Engineer: How does a small helical binder grip a surface where oily side chains lie beside exposed backbone and charged arginines? That is the problem posed by this site on an SRPBCC domain-containing protein from a Deltaproteobacteria bacterium.

The target sequence is MHTYETQITIDAPPAAVWKHLIDVARHDEWSQHFQLRGDPVVGGPGRIEFSLFGFSTGASVVFETVDAPLELRWHGGPKGIAHGSHFCILEELDGGRRTRFRHGESFSGILARLVVLLLKTDRGPSYKGFNEDLRQRVRASTDSAPGREQQIFPR

The 63-residue starting minibinder is MRRRRRRLRRRLRRILQRMRDRGLDDDRQQVLFYLAAAAYYYEENGGPEEAEFLLEIMEDFLQ

Co-folded model of the target and the binder:
Amino acid sequence: MHTYETQITIDAPPAAVWKHLIDVARHDEWSQHFQLRGDPVVGGPGRIEFSLFGFSTGASVVFETVDAPLELRWHGGPKGIAHGSHFCILEELDGGRRTRFRHGESFSGILARLVVLLLKTDRGPSYKGFNEDLRQRVRASTDSAPGREQQIFPR
Amino acid sequence: MRRRRRRLRRRLRRILQRMRDRGLDDDRQQVLFYLAAAAYYYEENGGPEEAEFLLEIMEDFLQ
Repeated sequence: MHTYETQITIDAPPAAVWKHLIDVARHDEWSQHFQLRGDPVVGGPGRIEFSLFGFSTGASVVFETVDAPLELRWHGGPKGIAHGSHFCILEELDGGRRTRFRHGESFSGILARLVVLLLKTDRGPSYKGFNEDLRQRVRASTDSAPGREQQIFPR
Repeated sequence: MRRRRRRLRRRLRRILQRMRDRGLDDDRQQVLFYLAAAAYYYEENGGPEEAEFLLEIMEDFLQ
């Protein structure tokens, strides 16, 4: 099994990040790099799409883990060749005021090492781009909330 | 070398178009997708023979 992982810090609690992540019906409003659709419950069906080389491609997936507000995971792809378990993990930072968003995929099968190499050399869909899109979505939601008290982060 | 690179990219794009037009199942499309990414990698990093070999495999797969 071979894993590719990225991370980003988001200036919001995990629950605030989670509400955008789990609302897959609205991902197309903010996500440019992955279009996830489906029923995000354990065993629920889904589909993930992305563009590369000017073409849209994708895979049917099954939601594996839906552990609010900490982990969303799904799996898909050709078993024995390049089967992926795609994960989004939210970890608390700064007393729960910020989130470390860990985003990646674990691959198994005969092409697993090649796929991870291609991702590490930016020859696949952009997990980092998804991370930045999510961060901006969360920021926009927080900035537009009426009556919101200003967050103070400890030093 | 630049002319060869451009020809490889055009050939690869035609293969991807044929893949889409064939309506292959998701698994076959993903395998071809990974082979295409590898072909682009070798084309960009000075491996034109490796890229051509991958294109031949993809074309055979589409037969």

Analyst: Every structure and binding outcome here is computed, not measured. The binder's first helix lies against target F53 and F55. Its second runs from target R47 across a hydrophobic patch to R123. Each mutant is compared with the parent, the best design so far.

Engineer: True or false: with D26S+A38P, the binder no longer binds as well as the parent.

Analyst: True, it is predicted to bind less well, with no reliable pose. In the parent, binder D26 forms a salt bridge with target R47 and hydrogen bonds with S60, while binder A38 meets target L114. Serine lacks the charge and proline disrupts helices, so either edit could be responsible.

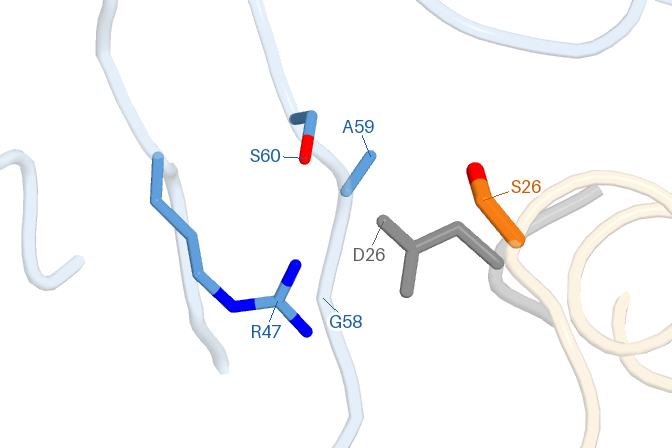
D26S laid onto the parent's pose near target R47, A59 and S60, with the old side chain gray, the new one orange and target residues blue. Here and below, any dashes link polar atoms that lie close in one sampled model; some don't hold up in repeat predictions, and the text doesn't count them.

Engineer: Should I prioritize E44W when choosing which binders to make?

Analyst: No, predicted binding falls. Binder E44, late in the second helix, pairs with target R123. Tryptophan cannot form that salt bridge, which may be why the mutant finds no dependable placement.

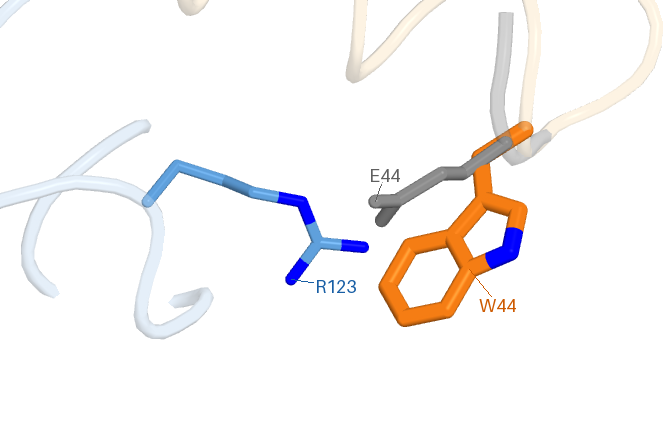
E44W laid onto the parent's pose beside target R123.

Engineer: With A37E+E44R, does the binder become less sticky toward the target?

Analyst: Yes, less sticky in the prediction, and its pose is uncertain. Binder A37 sits against target F53 and L118, oily surroundings for a glutamate, and arginine at 44 would face the like charge of target R123. Both are plausible costs.

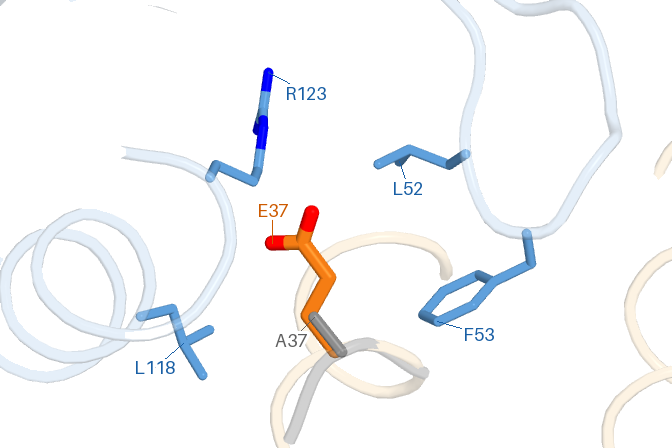
A37E with target L52, F53, L118 and R123.

Engineer: True or false: Q30E+Y40W binds less well than the parent.

Analyst: True, as modelled, and no clear pose emerges. Binder Q30 grazes target G58, A59 and P78, and binder Y40 rests against target F53. Either a poorly solvated charge or a larger ring might interfere.

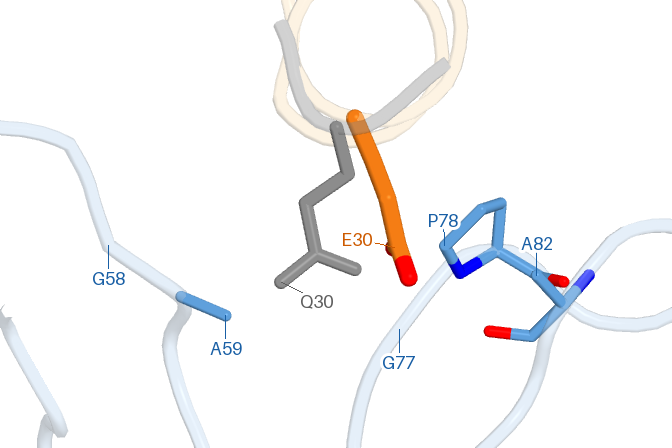
Q30E laid onto the parent's pose among target G58, A59, G77, P78 and A82.

Engineer: Does E44F deserve priority?

Analyst: No, expected binding drops, again without a trustworthy pose. Phenylalanine, like tryptophan and arginine, removes the negative charge facing target R123, suggesting that this parent benefits from the salt bridge.

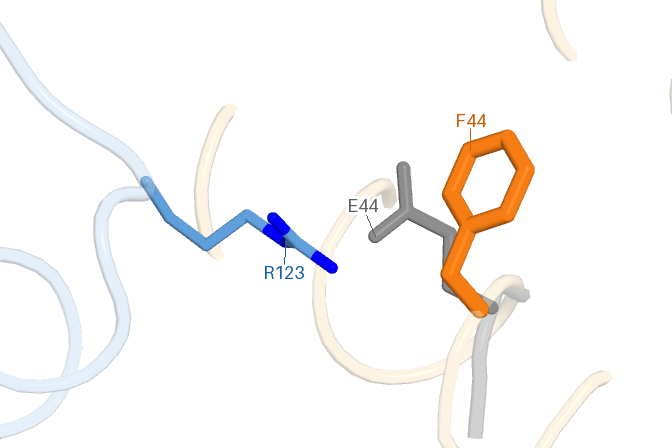
E44F beside target R123.

Engineer: Is D27N any less sticky?

Analyst: No, it is predicted to be about equally sticky. Both side chains touch target P78, so the charge seems dispensable here. Binder D26 loses a hydrogen bond to target S60, and binder Y40 trades target F53 for R123. The parent stays.

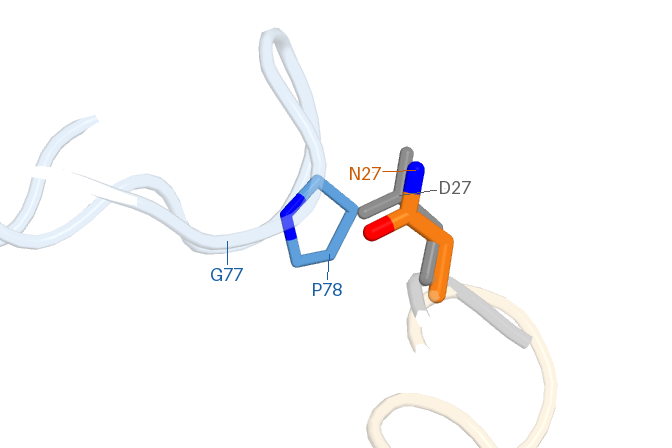
D27N near target G77 and P78.

Engineer: True or false: A38G binds less well than the parent.

Analyst: False, it is predicted to bind far better and becomes the parent. Alanine pressed against target L114, whereas glycine only brushes L114 and L118. Binder L35 now reaches target L111 and binder Q29 bonds to the target's S56 backbone, while binder D26 exchanges target A59 and S60 for G58. Glycine usually destabilizes helices, but removing the methyl may let this one seat better.

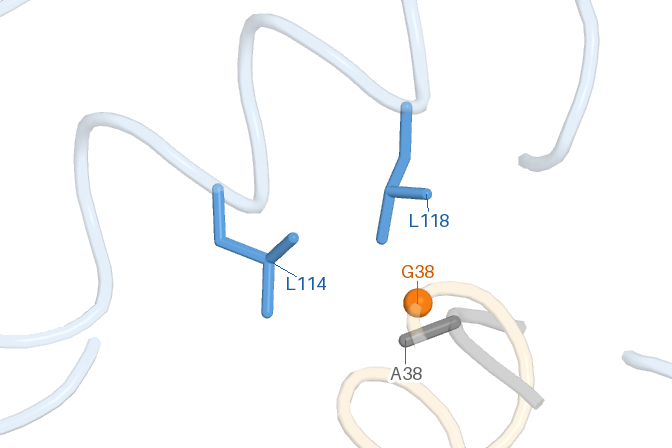
A38G facing target L114 and L118.

Engineer: Should I prioritize Y41V+I57A?

Analyst: No, computed binding falls sharply, and the placement is unreliable. Binder Y41 spreads over target L117, T121 and R123, a span valine probably cannot cover. Binder I57, in the third helix, has no lasting target contact, though shrinking it could loosen the fold.

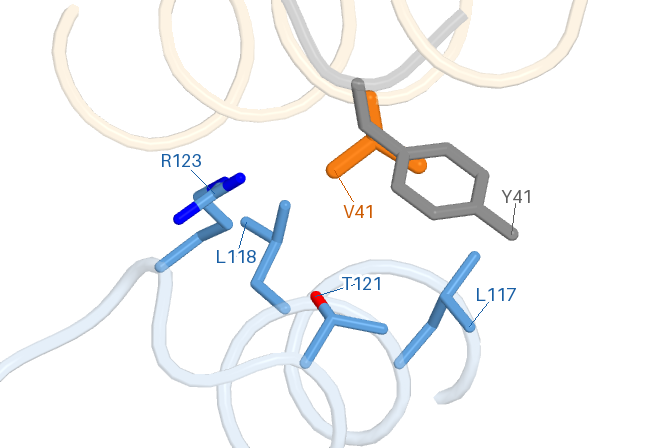
Y41V with target L117, L118, T121 and R123.

Engineer: Does L16V+Y41V make the binder less sticky?

Analyst: Yes, far less in the prediction, with no settled pose. Binder L16 only skims target F55 in this parent. Suspicion falls on the lost Y41 ring, shared with the previous mutant, although neither isolates it.

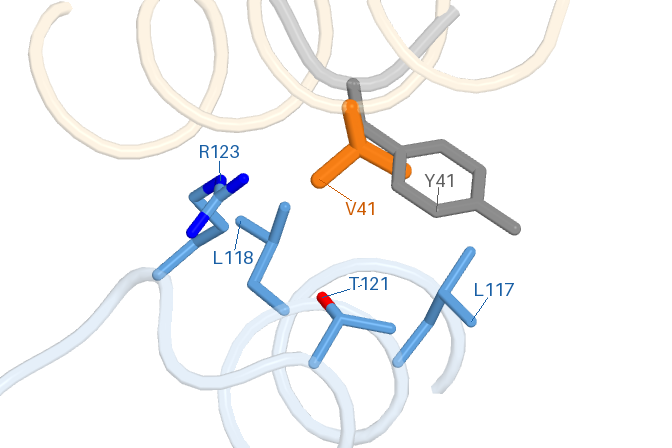
Y41V beside target L117, L118, T121 and R123.

Engineer: True or false: Y41H+N45A binds less well than the parent.

Analyst: True, modelled binding is much weaker. The smaller, more polar histidine only grazes the target residues that tyrosine covered. Binder N45, in the following loop, loses its faint touch on target R123 as alanine. Binder Y34 gains target A82, but the Q29 bond to target S56 disappears. Either edit could contribute.

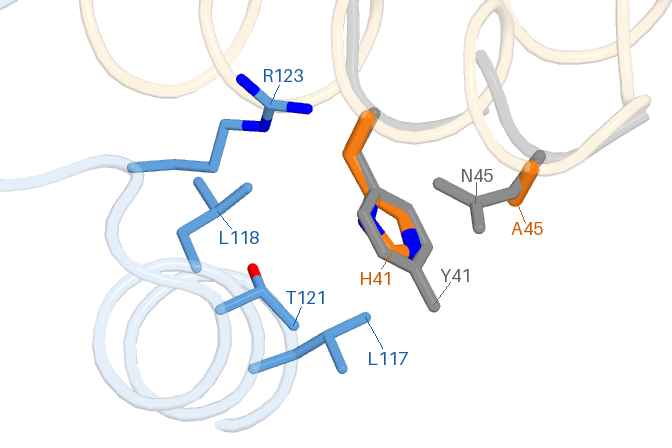
Y41H+N45A near target L117, L118, T121 and R123.

Engineer: Should I put Q30V+Y42F high on my list?

Analyst: Yes, predicted binding rises, and this becomes the parent, retaining A38G. Binder position 30 trades a hydrogen bond to the target's G58 backbone for nonpolar contact with P78. Binder F42 lightly touches target L114 as well as L117. In the first helix, R9 and L12 replace R20 against target F55, and R13 bonds to the target's G54 backbone, although the Q29 bond to target S56 goes. Both edits plausibly suit oily surroundings, but the credit cannot be divided.

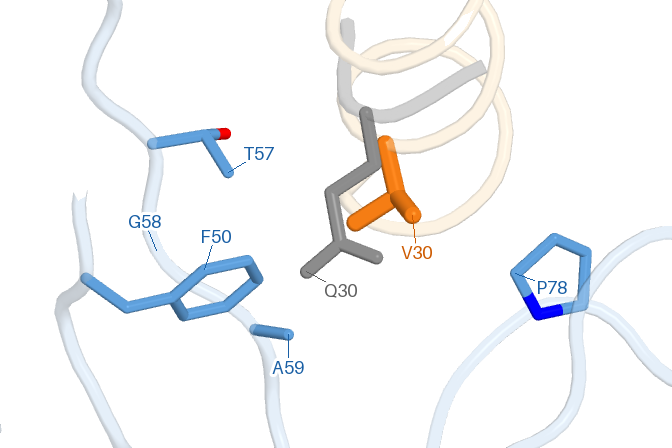
Q30V among target F50, T57, G58, A59 and P78.

Engineer: With D21A+Q29N, is the binder less sticky?

Analyst: Yes, according to the prediction. Binder position 21 stays off the target, and 29 skims target T57 as either amide. Binder R9 and R13 lose their hold on target F55 and G54, but the edited residues' contacts do not explain why.

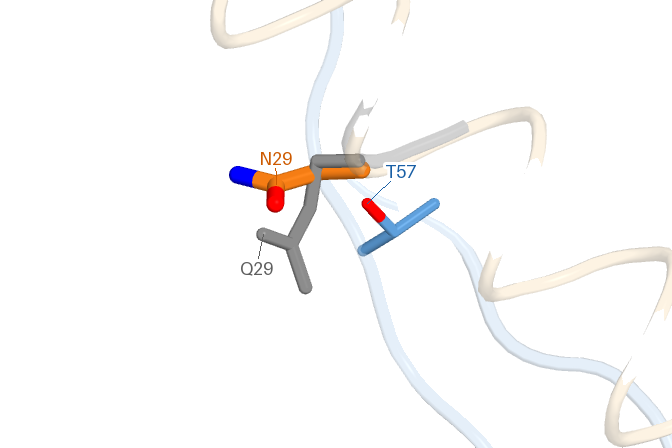
Q29N beside target T57.

Engineer: True or false: N45A alone binds less well than the parent.

Analyst: True, and the predicted loss is large. Neither residue steadily touches the target here. Binder R9 and L12 leave target F55 and R13 loses its G54 bond, despite gains at target T57, L111 and F53. Asparagine may shape the binder's loop. This also cautions against blaming histidine alone for Y41H+N45A.

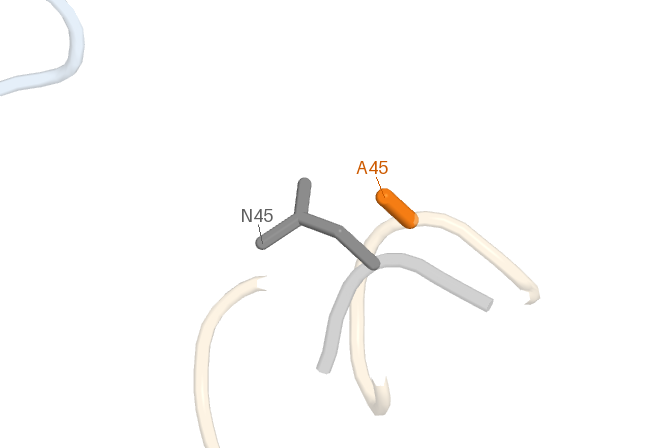
N45A, with no target residue close enough to draw.

Engineer: Is M19W+Q29N worth prioritizing?

Analyst: No, expected binding declines. Binder position 19, in the first helix, has no stable target contact before or after, and 29 still grazes target T57. Binder R9 leaves target F55 and R13 loses its G54 bond. Both mutants containing Q29N fare worse, but neither isolates it.

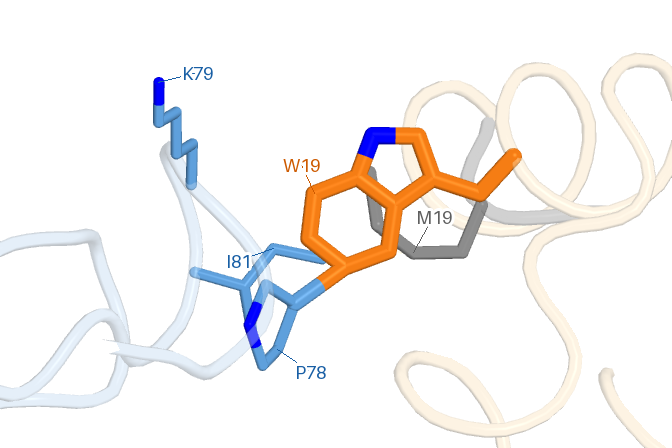
M19W, with the parent laid onto the mutant's pose, near target P78, K79 and I81.

Engineer: Does A39V reduce stickiness?

Analyst: Yes, in the model. Neither side chain at binder position 39 engages the target. Binder L35 gains target L111, but R9 and R13 let go of target F55 and G54. Branched valine may disturb how the binder's helices fit together.

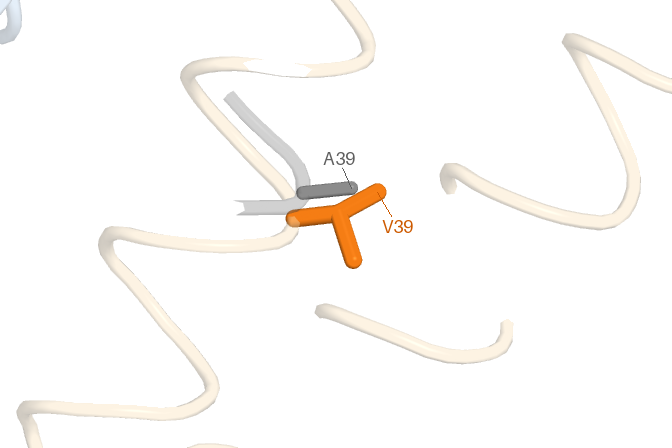
A39V, with no target residue within drawing range.

Engineer: True or false: L8I binds less well than the parent.

Analyst: True, computed binding is weaker. Binder position 8 stays clear of the target with either isomer, yet the same contacts are gained and lost as with A39V. The effect is presumably indirect, perhaps from branching close to the helix backbone.

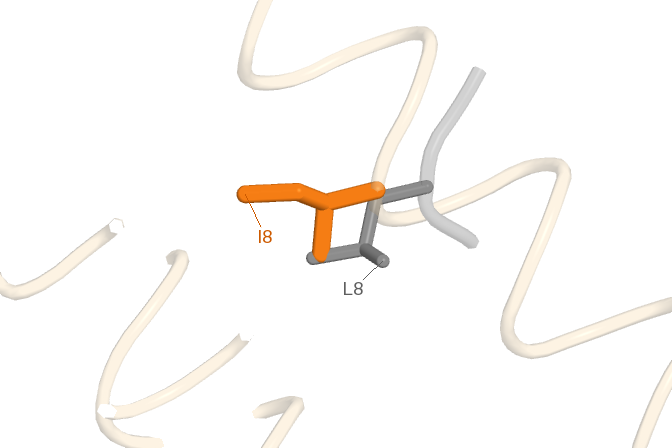
L8I, with the parent laid onto the mutant's pose and no target residue near enough to draw.

Engineer: Should I prioritize L12Y?

Analyst: No, predicted binding falls. Tyrosine keeps leucine's contact with target F55 and adds a hydrogen bond to the S56 backbone. Binder L8 also reaches target F55, and R9 bonds to the target's F53 backbone. However, binder R13 and L16 leave F55, and the bond to target G54 breaks. The larger ring may displace a better arrangement.

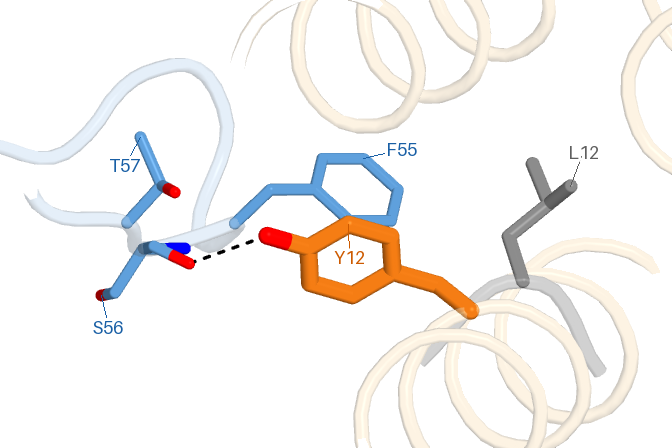
L12Y with target F55, S56 and T57.

Engineer: Which design comes out best overall?

Analyst: A38G+Q30V+Y42F, which has a confidently modelled interface and is predicted to bind far better than the start.

Its sequence is MRRRRRRLRRRLRRILQRMRDRGLDDDRQVVLFYLAAGAYYFEENGGPEEAEFLLEIMEDFLQ

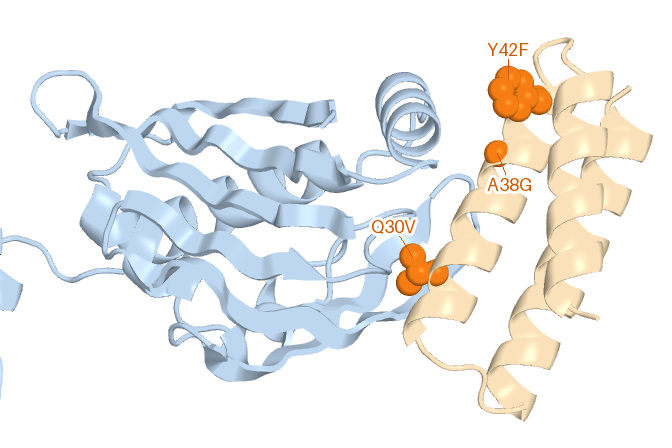
The final complex, with the target pale blue, the binder pale orange and side chains that differ from the start as orange spheres.

Engineer: What does this target want from a binder?

Analyst: The predictions favor a largely hydrophobic second helix. Binder V30 and V31 meet target P78, F33 covers F50, L52 and the neighboring strand, and Y34 reaches L52, A82 and V115. Large aromatics at binder 40 and 41 flank target F53, with Y41 extending to L117, L118 and T121. Small residues fit at binder 36 and 37, and glycine at 38 is the only isolated gain. V30 and F42 are supported as a pair.

At one edge, binder D26 supplies an acid for target R47 and, in the final model, hydrogen bonds to S60. In the first helix, the predictions favor R9, L12, R13 and L16 gathered around target F55, with R13 and R20 bonding to the target's backbone.

They disfavor aromatics at binder 44, as tested in the starting design, tyrosine at 12, and combinations that shrink Y41 or put charge or proline into the oily face. They also favor keeping binder L8, A39 and N45. These make no steady target contact, yet editing each lowers predicted binding and loosens the first helix's hold around target F55.